Engineer: The target is an SRPBCC family protein from Kribbella: MVMAWRFGAVGAESVMAVVSDADLFNEWIVAVPPVGRIDPKWPYAGAVVRKATDREPHGRHSYDRHLTIAVVETWDPPQEFVLRLRSGLGGWIRLSVRVQPRPGGSLVEVRSDPLTVSARLRYAGSARSHAEERCAAVAENLLRLGADLEADGSSLP

The starting design is an 86-residue minibinder: SGLTDEETSAIVARLFELLEMLSKKVDDKVMREAKELLIQLYESARENGDLSAIMEAKIYYAMVENAGDPEKVKELSELLKKVEAM

The two are predicted to dock like this:
């Protein structure tokens, strides 16, 4: 597995509000295929994210072969959110987001566990540093977007 | 059926120990053990439809076969990076 920790002057509930907003998924999730559809029950467990298709039939509705690229495993606000993410052509990883309130903000841990042979080979080999950088980027993005939500203050219903 | 997650993790950890040993000194016994582990990973990848792992296992196998040829290993490492980016 790989992981990163980041601290930000942002409330844990604001971080998890970012996670809960399907429209923000592409802004914090790093290194995924283009997102097509997100299940309306996002962020609840079992919600599915499907790849965008760039196939267009001539003059008719396309057959939509939307590959599943993510599945929510756990939604436990404000502490934890867990995804199973497609990695490459047939691999999978588990991405875990944990949020801990701290004095002055929140500590965000992003952990990635390989679930398939290809993911294990990559995490043991030359792609390990990239996977660590991904965890760091996700944590940084979540905190940045959470801070944006807090600065916007008036957007919460 | 096939390898468990624990068995797969142990095989990958051992494989990378053997690859490190081969990077320092070519050894026929080490090469044979590494190839044997790669066959197990390849078969597991085929069974599970993990196309990336199928391709990566083949590239690692070729790197082991060419462990005494640094230029060939470098070419295979570059190919591996391309596959990993898919």

How does it sit?

Analyst: Every binding verdict comes from a predicted interface, with structures and outcomes computed rather than measured. The binder covers a helical patch and nearby loops of the target, whose residues here are all numbered 88 or higher. Binder helix 1 lays T8, V12 and F16 along target R120, L121, A124 and G125. L41 in helix 2 and A53 in helix 3 meet target V117, while loop residue D50 hydrogen-bonds to T116 and S118. Binder L51, S52 and M86 reach target L89, E56 pairs with R122, and E84 bonds to S126.

Engineer: What does the substitution F16L do in the first round?

Analyst: The modelled interface deteriorates sharply. F16 rests on target A124 and G125, whereas leucine meets R122 in a different pose. The broad ring probably covers those small residues better.

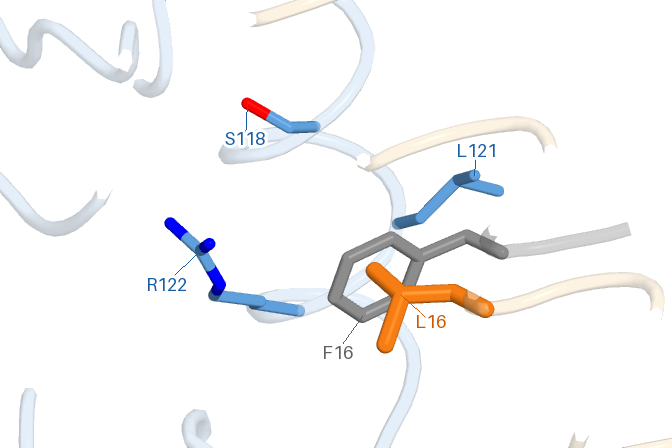
F16L near target S118, L121 and R122, with the old binder laid onto the new pose, the old side chain gray, the new orange and target residues blue. Each close-up shows one of several predicted models, with close polar atoms joined by dashes; only those that persist from model to model count as bonds in the text.

Engineer: And S9I, in the same helix?

Analyst: Predicted binding is far weaker. Serine only grazes target R120, yet with isoleucine the binder has no reliable placement. A bulky nonpolar group may sit poorly beside that charge.

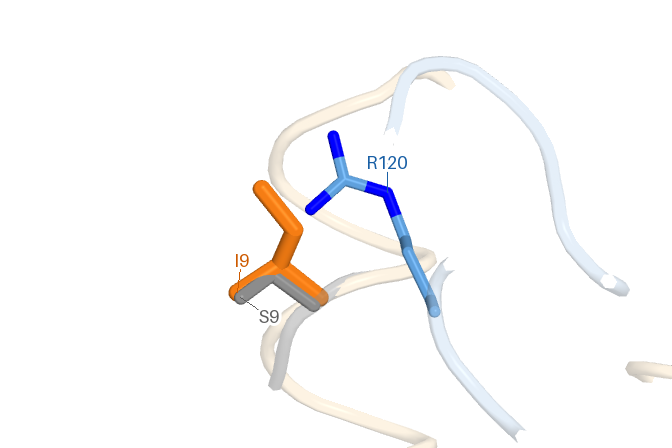
S9I overlaid on the earlier pose, beside target R120.

Engineer: What about L41F in helix 2?

Analyst: It is strongly disfavored by the calculation. Leucine lies against target V117, and phenylalanine leaves the docking uncertain, perhaps because the ring needs too much room.

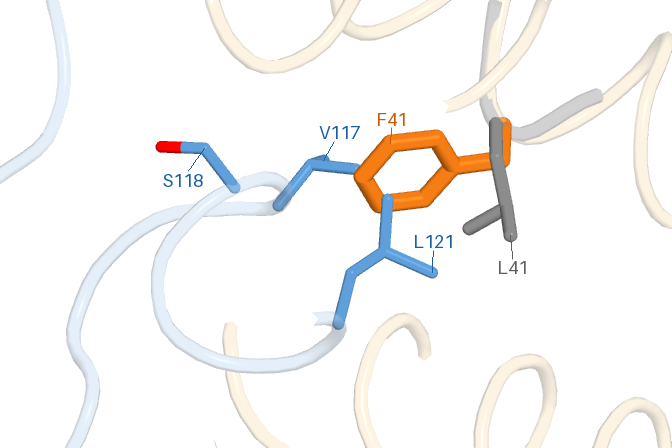
L41F overlaid on the earlier pose, near target V117, S118 and L121.

Engineer: How does D50G fare?

Analyst: It underperforms badly in silico. Aspartate hydrogen-bonds to target T116 and S118, including the S118 backbone. Glycine has no side chain to accept those bonds, which may be why no convincing complex forms.

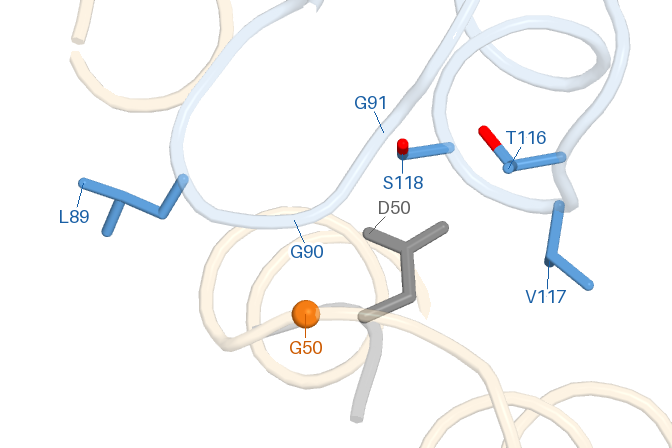
D50G overlaid on the earlier pose, near target G90, T116 and S118.

Engineer: And V12Q?

Analyst: It is predicted to destabilize the complex greatly. Valine nestles against target R120 and L121, while glutamine gives no dependable arrangement. Burying a polar amide there is probably costly.

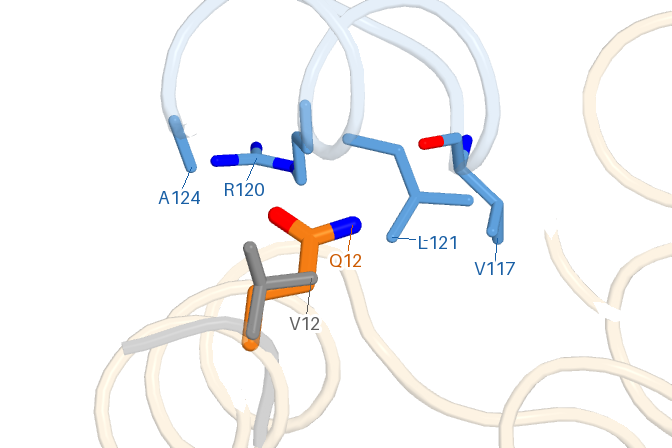
V12Q overlaid on the earlier pose, near target R120 and L121.

Engineer: What happens with A53L in helix 3?

Analyst: Predicted binding is much weaker. Alanine fits against target V117 and S118, and with leucine the binder cannot be placed with confidence, which suggests crowding.

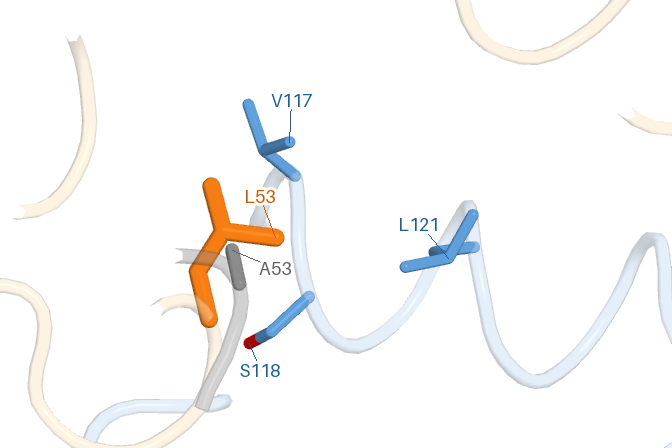
A53L beside target V117, S118 and L121.

Engineer: What about N48E in helix 2?

Analyst: The modelled interface improves, so N48E enters the working design. Asparagine has no lasting target contact, but glutamate hydrogen-bonds to the backbone of target V117. A carboxylate plausibly suits an exposed amide at the start of a helix. Binder S52 also gains a backbone bond to target L89, while E56 loses its packing against R122.

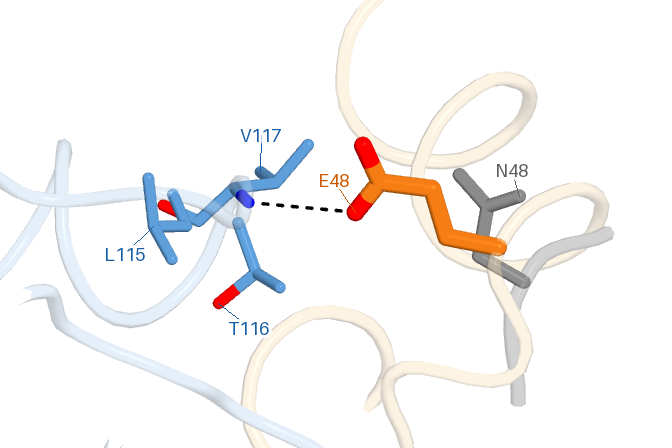
N48E beside target L115, T116 and V117.

Engineer: On that background, what does A53R do?

Analyst: The calculation heavily disfavors it. Alanine's fit against target V117 and S118 gives way to an uncertain pose. As with leucine, size is the likely problem.

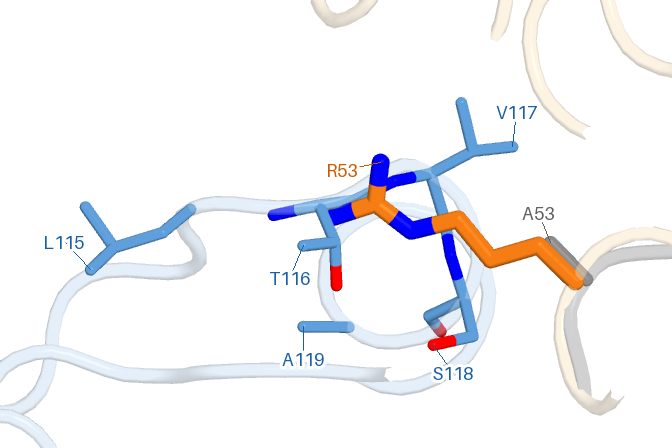
A53R overlaid on the earlier pose, near target T116, V117 and S118.

Engineer: And S52I next door?

Analyst: The modelled interface deteriorates severely. S52 hydrogen-bonds to target R122 and the L89 backbone, whereas isoleucine merely leans on L89 and S118. Backbone bonds from binder D50 to target V117 and from L51 to L89 also disappear. Packing apparently cannot replace this polar network.

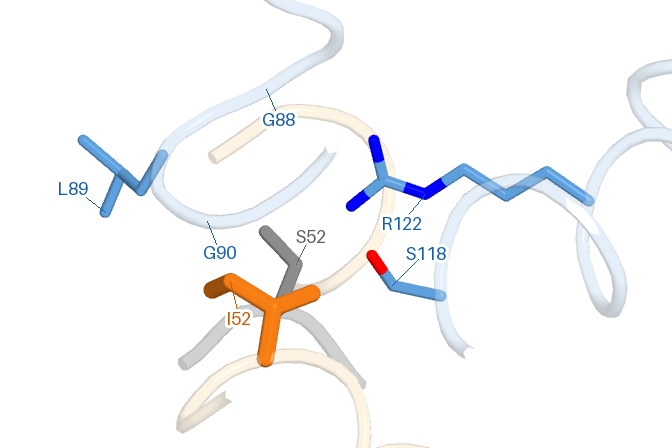
S52I among target L89, S118 and R122.

Engineer: How does the round with S44V go?

Analyst: It outperforms the working design in silico and is kept. Serine in helix 2 only brushes target V117, while valine packs against it, probably extending the hydrophobic patch beside binder L41. Binder Y60 gains contact with target L121, and D50 with G90, though D50 loses its bond to V117 and M86 leaves L89.

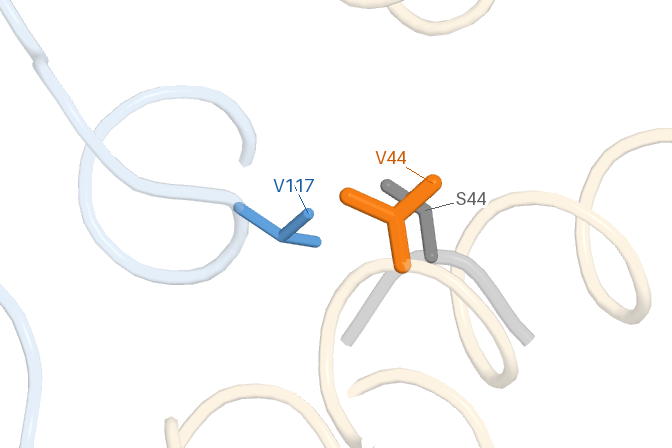
S44V beside target V117.

Engineer: What about T8P?

Analyst: Predicted binding is far weaker. Threonine now only skims target V117 and R120, and proline still skims R120, so the contacts explain little. Proline lacks a backbone amide hydrogen and may distort helix 1.

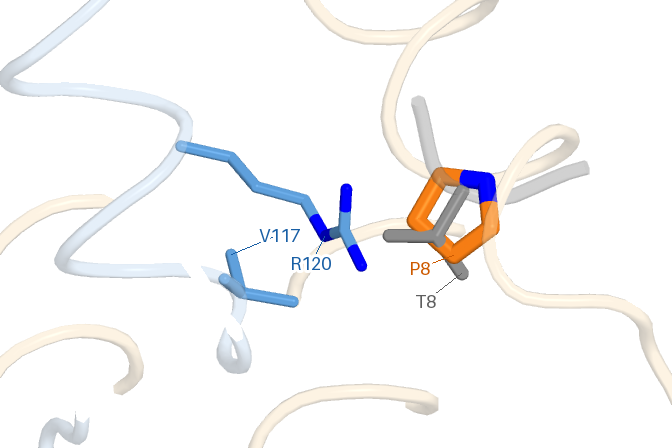
T8P near target V117 and R120.

Engineer: And E84L in helix 4?

Analyst: It is disfavored by the calculation. Both side chains lie against target R122, but leucine cannot complement its charge, which may matter. Binder S52 loses its bond to that arginine, although A45 gains contact with target V117.

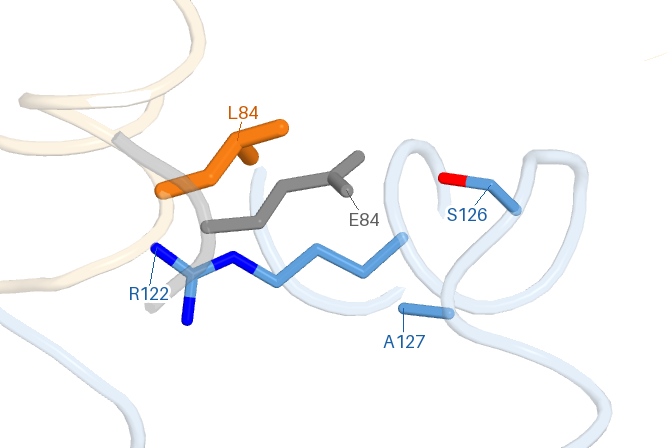
E84L near target R122, S126 and A127.

Engineer: What does K29G do?

Analyst: Predicted binding is essentially unchanged, and K29 stays. Neither residue at this helix 2 position makes sustained contact with the target.

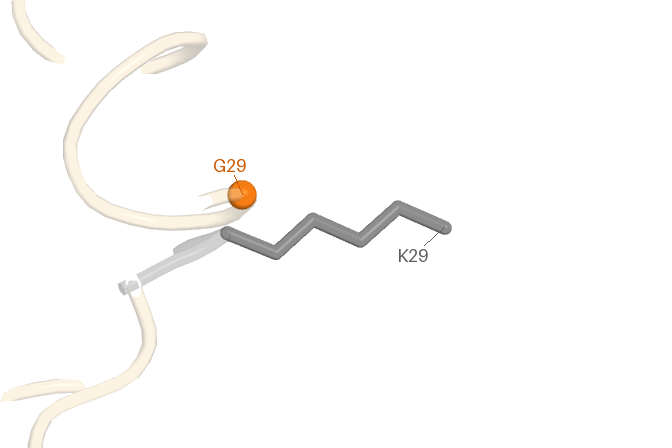
K29G, with no target residue close enough to draw.

Engineer: How about L41Y?

Analyst: It underperforms by a wide margin in silico. Leucine's contact with target V117 gives way to no trustworthy pose. As with phenylalanine, an aromatic ring seems not to fit.

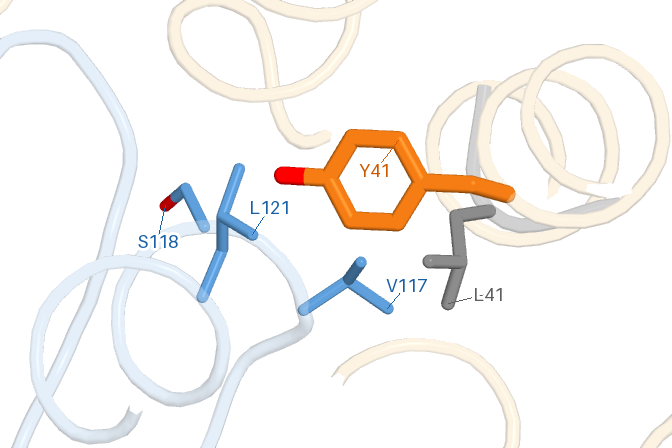
L41Y near target V117, S118 and L121.

Engineer: And D5S in helix 1?

Analyst: The calculation rates it about the same, so D5 remains. A salt bridge with target R120 becomes a hydrogen bond, and binder M86 regains target L89. A neutral polar partner seems adequate here.

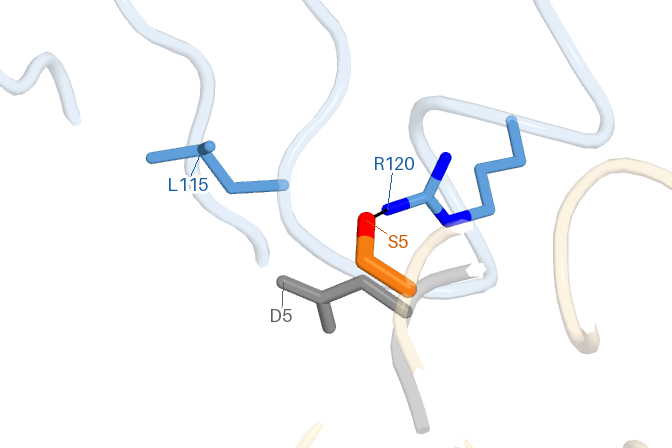
D5S near target L115 and R120.

Engineer: What happens with E48F?

Analyst: It is predicted to destabilize the complex. Glutamate touches target T116 and bonds to the V117 backbone, while phenylalanine keeps neither contact. Binder D50 picks up a bond to V117 but loses G90. Since asparagine also fails to engage, both reach and charge may count.

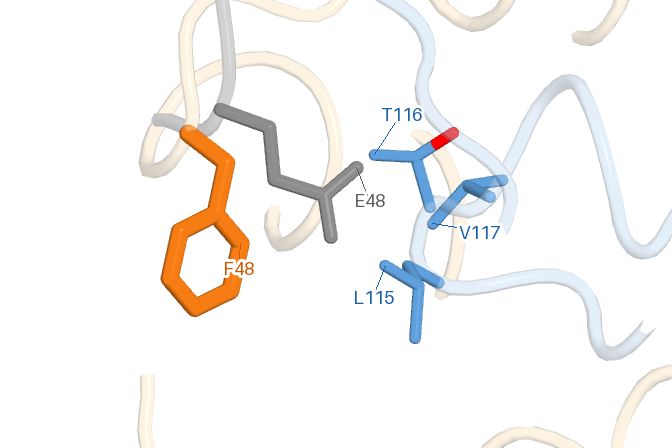
E48F beside target L115, T116 and V117.

Engineer: And A53G?

Analyst: Predicted binding is stronger, and the substitution is carried forward. Glycine has only a light touch on target V117 and S118, where alanine presses against them, but its neighbors gain. Binder A45 meets V117, D50 bonds to that residue's backbone, and E56 meets S118. Removing the methyl may let the helices settle closer, consistent with the leucine and arginine results.

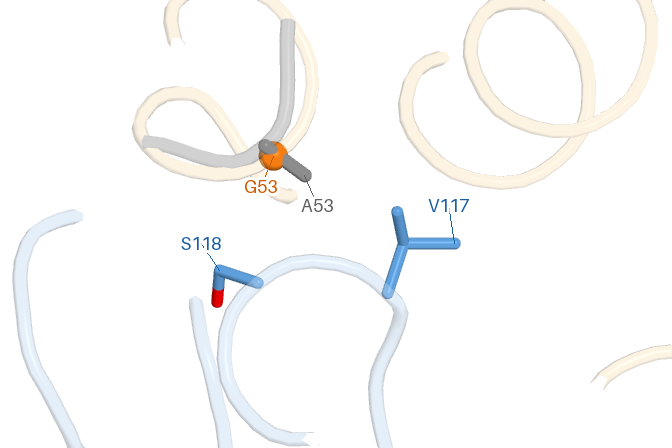
A53G beside target V117 and S118.

Engineer: Which design ranks highest overall?

Analyst: N48E+S44V+A53G, which far outperforms the start in silico and has a confidently predicted interface. Its sequence is: SGLTDEETSAIVARLFELLEMLSKKVDDKVMREAKELLIQLYEVAREEGDLSGIMEAKIYYAMVENAGDPEKVKELSELLKKVEAM

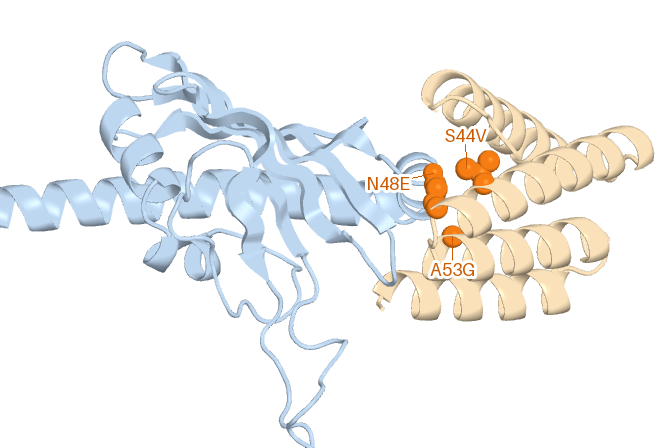
The final complex, with the target pale blue, the binder pale orange and side chains that differ from the start as orange spheres.

Engineer: So what does this target want from a binder?

Analyst: The predictions favor aliphatic side chains around target V117, from binder L41, V44 and A45, with glycine at 53 leaving room. Along target R120 to G125, they favor a compact hydrophobe at binder position 12 and phenylalanine at 16.

They also favor a polar network. Binder E48 and D50 offer carboxylates to target T116 through S118, S52 links the L89 backbone with R122, and acidic E56 and E84 sit against that arginine. Binder position 5 tolerates serine, and 29 tolerates glycine.

The calculation argues against aromatic rings at 41, bulk at 53, glutamine at 12, leucine at 16 and proline at 8. It also disfavors removing the D50 side chain, or replacing the polar residues at 9, 48, 52 and 84 with large hydrophobic ones.